# Shaping a helical minibinder against a ribosomal-protein-alanine acetyltransferase

The target was a ribosomal-protein-alanine acetyltransferase from Microbacteriaceae. Its site comprised a helix bearing charged residues and alanines, a neighbouring stretch of strand and loop, and the N-terminal tail.

Target sequence: MTATPGRTVRTQRLLLAPLRPEDADDVFTVYADARTWRHLPSGRFTAREQAVELIDEARASAAATGLGPWAVRLLDDTAQTSATAPTTQTAATAPTSATTAHPPASSPQGPPPAAVRRAASGRMIGTGGVRLLAEPAVWNLGYRLSPDSWGRGLATELARAALAAADALHPELPVTARAISDNRASTAVLDRLGLGLIWEGRPPSAPGSLRRVYSDRPLSSAATEWLIRHA

The binder had 77 residues and met the site with the first two of its three helices.

Starting sequence: MSKDKLYELIANAITNYIDNLPEGDDKEEHLRVLNILIKNAEQALKHLSKKSKKKWEKLKKRLKKERKKIVKDIKKQ

Every structure and outcome here came from computational prediction, and none was measured. Each step altered the best design so far, the incumbent.

## The binder's N-terminus and the target helix

Step 1 changed binder Met1 to Lys and Ile36 to Met, yielding a far looser predicted binder. Met1 had rested on target Glu172, and Ile36 on target Asp56, Glu57 and Ala60. The variant could not be placed reliably, so its contacts offered no explanation, and it was dropped.

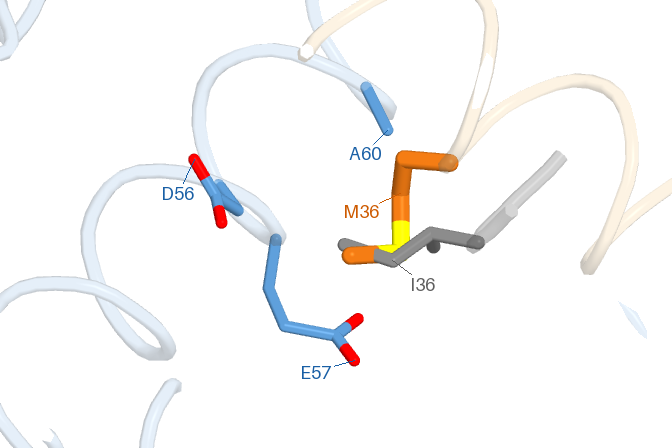
Binder Ile36 to Met beside target Asp56, Glu57 and Ala60, with the old side chain gray, the new one orange and target residues blue. Here and below, any dashes link polar atoms that lie close in one sampled model; the text goes by what most predictions agree on, which may be fewer bonds.

Step 2 tried Met1 to Lys alone, and I read the prediction as a gain in affinity. Lys1 made no lasting contact, and binder Lys3 lost its salt bridge to target Glu135, so the contacts did not explain the gain. Lys1 was kept, and the earlier collapse now pointed to Met36.

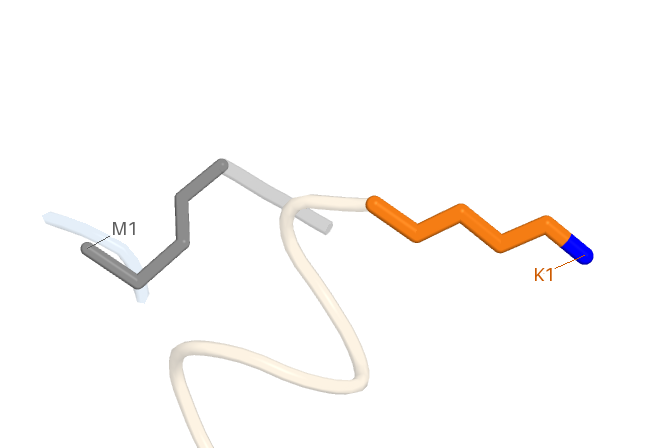
Binder Met1 to Lys, with the old binder laid onto the new pose and no target residue near enough to draw.

## Along the two binding helices

Step 3, His47 to Lys, was computed to be far worse than the incumbent. The histidine had lain against target Glu135. Lysine might have seemed a natural partner for that carboxylate, but no dependable pose emerged, suggesting that the ring mattered more than a positive charge. His47 stayed.

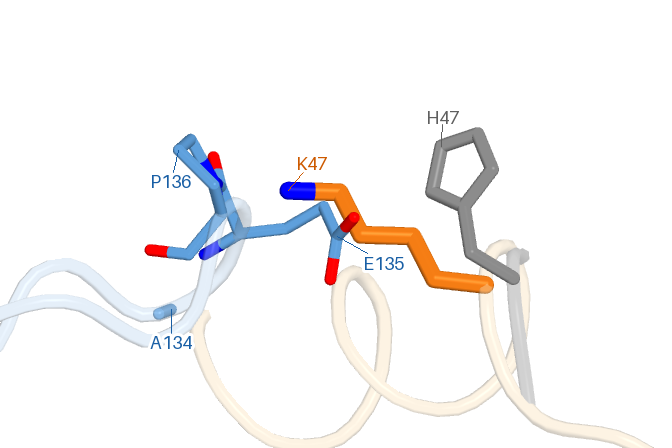
Binder His47 to Lys, laid onto the earlier pose near target Ala134, Glu135 and Pro136.

In step 4, Tyr17 to Pro seemed strongly unfavorable to predicted binding. Tyr17 had contacted target Pro5 and Ala63, whereas the variant found no convincing placement and was discarded. Proline removes both the aromatic ring and a backbone hydrogen-bond donor, so it may have cost packing and distorted helix 1.

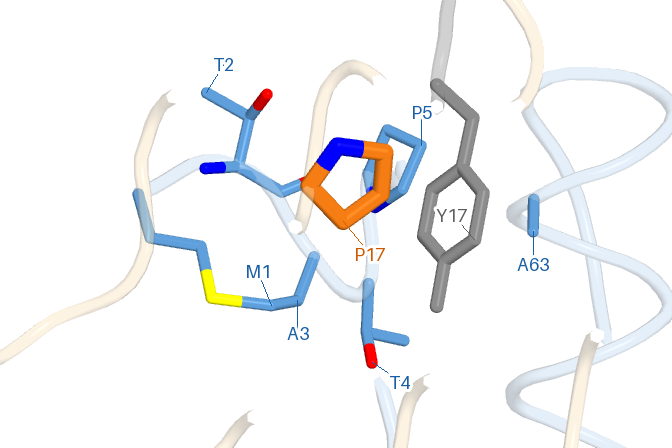
Binder Tyr17 to Pro, laid onto the earlier pose near target Met1 through Pro5 and Ala63.

Step 5, Leu37 to Tyr, underperformed the incumbent by a wide predicted margin. Leu37 had sat on target Ala60, and with tyrosine the docking became uncertain. An alanine lets a partner helix approach closely, which probably left too little room for the ring. Leu37 remained.

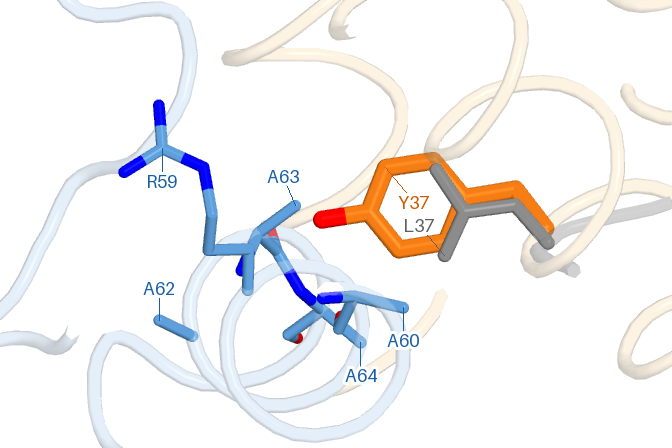
Binder Leu37 to Tyr, laid onto the earlier pose by target Arg59, Ala60, Ala63 and Ala64.

## The target's tail and the Ala134 loop

Step 6 changed Asn16 to Tyr and Ala44 to Val, yielding a tighter predicted binder. Asn16 had lacked a stable partner, while Tyr16 lay against target Met1 and hydrogen-bonded to its backbone. Val44 settled on target Ala134, which alanine had only grazed, and binder Pro22 gained contact with target Ala3. Either larger side chain could have helped by covering more surface, and both were carried forward.

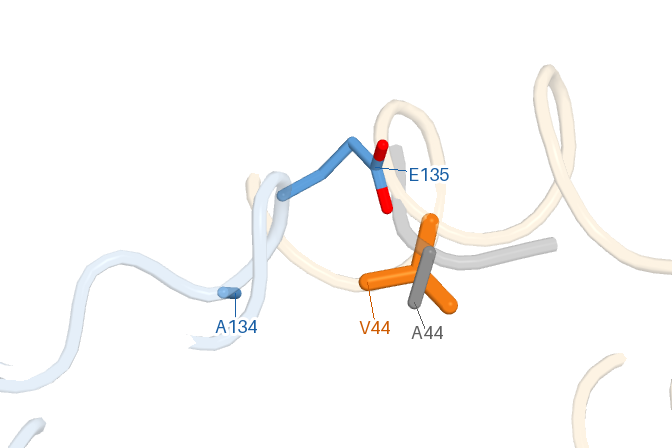
Binder Ala44 to Val beside target Ala134 and Glu135.

Step 7 combined binder Tyr7 to Phe, Glu57 to Lys and Lys64 to Glu, and my reading was a loss in predicted affinity. Tyr7 had hydrogen-bonded to target Glu135 and the Ala134 backbone; Phe7 merely brushed target Ala134 and Ala137. Binder Val44 also lost its packing. The other two changes lay in helix 3, out of contact, making the missing hydroxyl the likeliest cause, though it was not tested alone. None was kept.

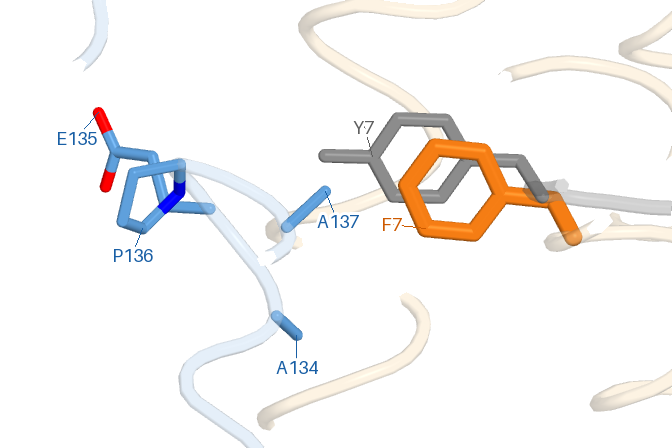
Binder Tyr7 to Phe beside target Ala134 through Ala137.

## Between the target helix and the loop

Step 8 made Ile36 to Val, Asn40 to Trp and Trp56 to Tyr, and the computed result was better than the incumbent. Asn40 had reached only target Ala134, but Trp40 spanned target Ala60, Ser61, Leu132 and Ala134. Val36 kept isoleucine's partners, and Tyr56 stayed off the interface. Binder Lys39 gained a salt bridge to target Glu57, while binder Tyr7 lost its hydrogen bonds. I suspected the broad indole, which joined both halves of the site, but the changes came together and all were retained.

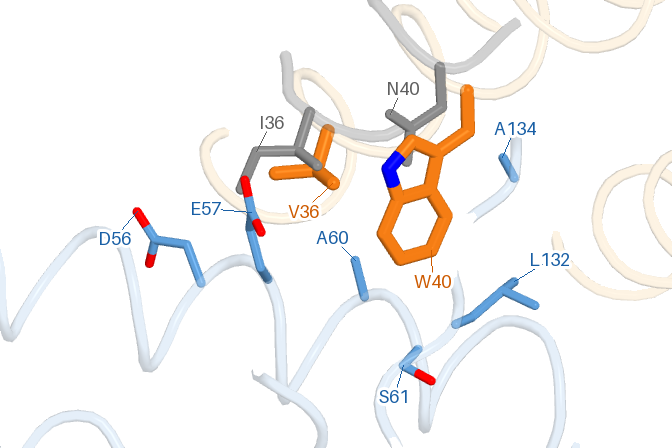
Binder Ile36 to Val and Asn40 to Trp with target Asp56, Glu57, Ala60, Ser61, Leu132 and Ala134.

In step 9, Lys3 to Tyr, Ile38 to Met and Lys46 to Pro appeared favorable to modelled binding. Lys3 had been disengaged, whereas Tyr3 lay across target Glu135 and Ala137 and hydrogen-bonded to the Glu135 backbone. The pose shifted, bringing binder Leu6 onto target Leu132 and Ala134, and binder Ala13 onto target Ala63. Positions 38 and 46 had no regular partner before or after, though proline could have acted by reshaping helix 2. All three entered the incumbent.

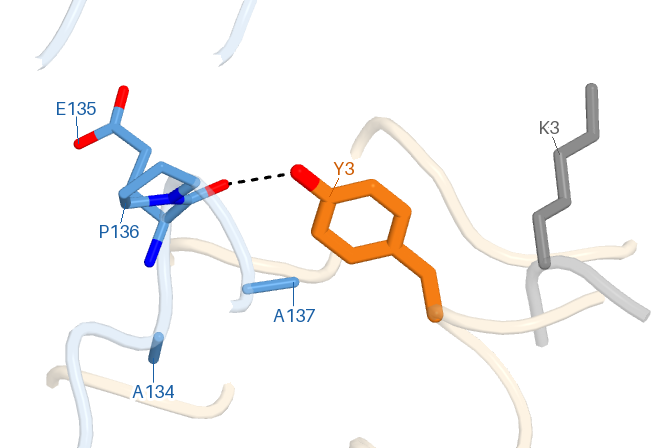
Binder Lys3 to Tyr near target Ala134 through Ala137, with the old binder laid onto the new pose.

Step 10, with Tyr3 to Lys, Val36 to Phe and Trp40 to Phe, fell far below the incumbent in the prediction. Lys3 formed a salt bridge with target Glu135, and Phe36 added target Glu53 to valine's partners. However, Phe40 held only target Ala134, and binder Leu6 left target Leu132 and Ala134. The new contacts apparently could not repay the lost central packing, and the set was rejected.

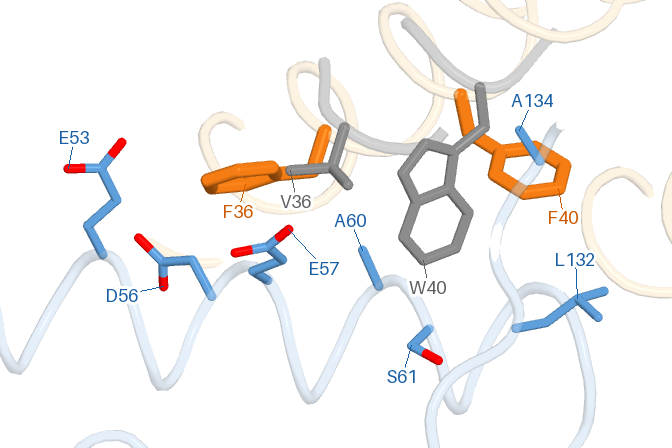
Binder Val36 to Phe and Trp40 to Phe with target Glu53, Asp56, Ala60, Leu132 and Ala134.

## The charged and alanine-rich turns of the target helix

Step 11 changed Ala13 to Leu and Arg32 to Glu, giving a much looser predicted binder. Ala13 had nestled against target Ala63 and Ala64, while Arg32 had touched target Val52 and formed a salt bridge with Asp56. The variant docked differently, with Leu13 on target Leu132, Ala134, Pro136 and Ala137, and Glu32 scarcely reaching target Glu172. Crowding, charge repulsion or both may have displaced it. Neither change survived.

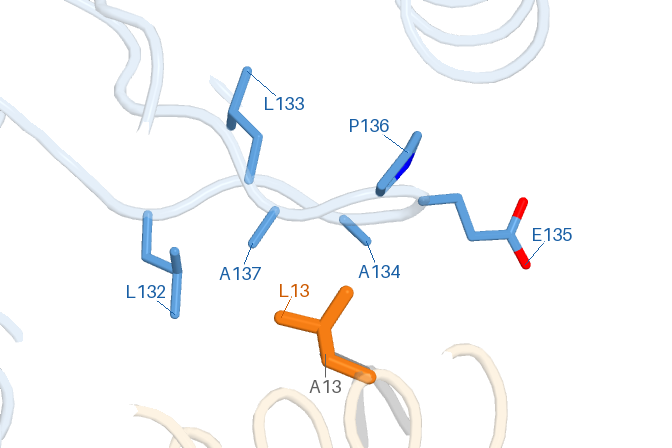
Binder Ala13 to Leu near target Leu132 through Ala137, with the old binder laid onto the new pose.

Step 12 brought Leu9 to Gly, Val36 to Leu and Trp40 to Tyr, and I saw no real difference in predicted affinity. Gly9 gave up leucine's contact with target His170, and Leu36 kept valine's partners. Tyr40 preserved tryptophan's span, added target Ala64 and hydrogen-bonded to the target's Leu132 backbone. Gains and losses may have cancelled, and the incumbent stood.

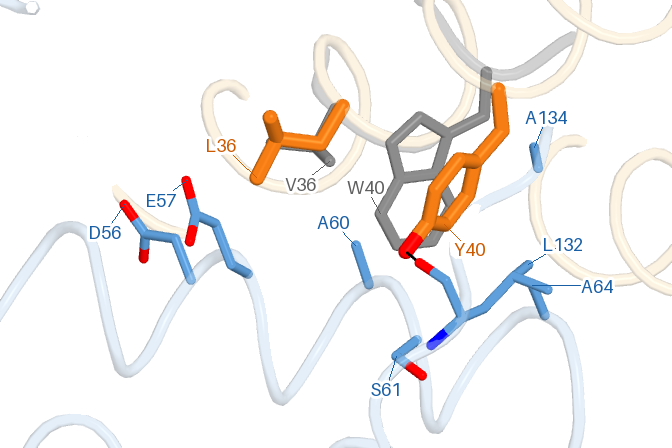
Binder Trp40 to Tyr and Val36 to Leu with target Asp56, Ala60, Ser61, Ala64, Leu132 and Ala134.

Step 13, Lys39 to Val and Trp40 to Ile, was modelled as far worse than the incumbent. Val39 could not replace the salt bridge to target Glu57, and Ile40 only skimmed target Ala60 and Ala134. Both branched side chains probably lacked the necessary reach, and both were dropped.

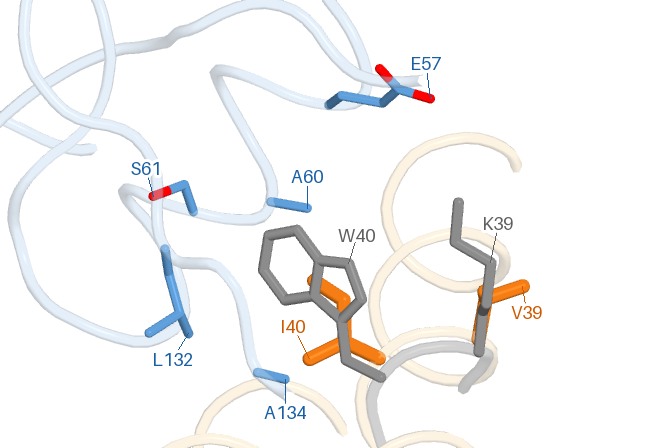
Binder Trp40 to Ile and Lys39 to Val with target Glu57, Ala60, Ser61, Leu132 and Ala134.

In step 14, Leu9 to Lys, Ala13 to Val and Val33 to Leu looked strongly unfavorable to computed binding. Lys9 and Val13 kept their predecessors' partners, while Leu33 held target Arg59 but traded Ala60 for Asp56. Binder Tyr3 lost its hydrogen bond to the target backbone. Added bulk against the helix may have disturbed the fit, although these modest shifts hardly explained so large a drop. The incumbent was unchanged.

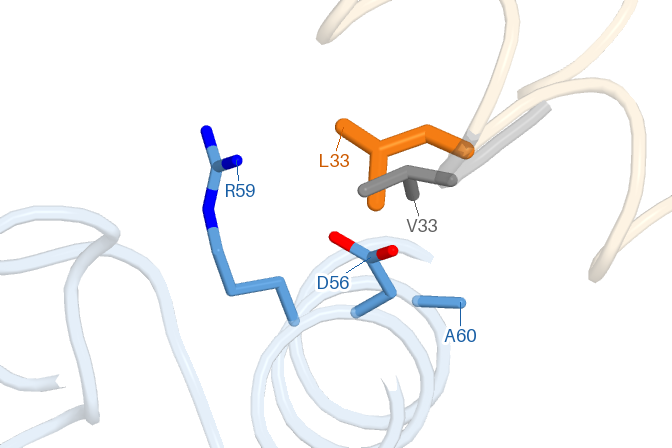
Binder Val33 to Leu beside target Asp56, Arg59 and Ala60.

Step 15, Ile10 to Leu with Val33 to Leu, was predicted to underperform the incumbent. Position 10 remained a glancing contact, and Leu33 kept target Arg59 and Ala60. Binder Arg32 slipped off target Val52, while binder Trp40 gained target Glu57. The contacts gave no clear cause, and the pair was set aside.

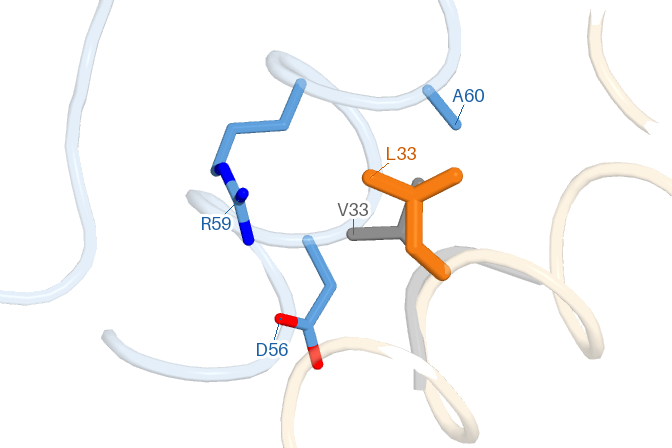
Binder Val33 to Leu with target Asp56, Arg59 and Ala60.

## The whole interface

The best design came from step 9 and was predicted to bind far better than the start. It carried Met1 to Lys, Lys3 to Tyr, Asn16 to Tyr, Ile36 to Val, Ile38 to Met, Asn40 to Trp, Ala44 to Val, Lys46 to Pro and Trp56 to Tyr.

Final sequence: KSYDKLYELIANAITYYIDNLPEGDDKEEHLRVLNVLMKWAEQVLPHLSKKSKKKYEKLKKRLKKERKKIVKDIKKQ

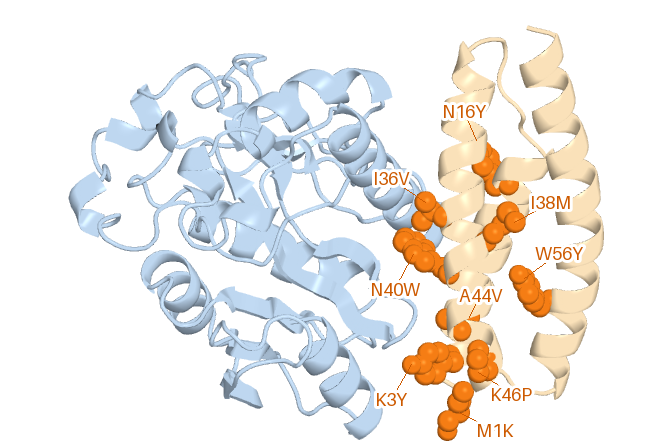
The final complex, with the target pale blue, the binder pale orange and side chains that differ from the start as orange spheres.

Most changes came in groups, so preferences at single positions remained inferences. The predictions favored an aromatic at binder position 40 that reached from target Ala60 and Ser61 to Leu132 and Ala134: tryptophan, or possibly tyrosine. Around the target loop, they favored binder Tyr3, with its hydrogen bond to the backbone, and the nonpolar Leu6 and Val44. Binder Tyr16 covered the target's tail.

Against the target helix, the favored binder surface was compact and aliphatic: Ala13, Val33, Val36 and Leu37. Beside it, binder Arg32 and Lys39 supplied positive partners for target Asp56 and Glu57.

The predictions disfavored designs with added bulk at binder positions 13, 33 or 37, methionine or phenylalanine at 36, phenylalanine or isoleucine at 40, proline at 17 or lysine at 47, as well as those that replaced Arg32 or Lys39.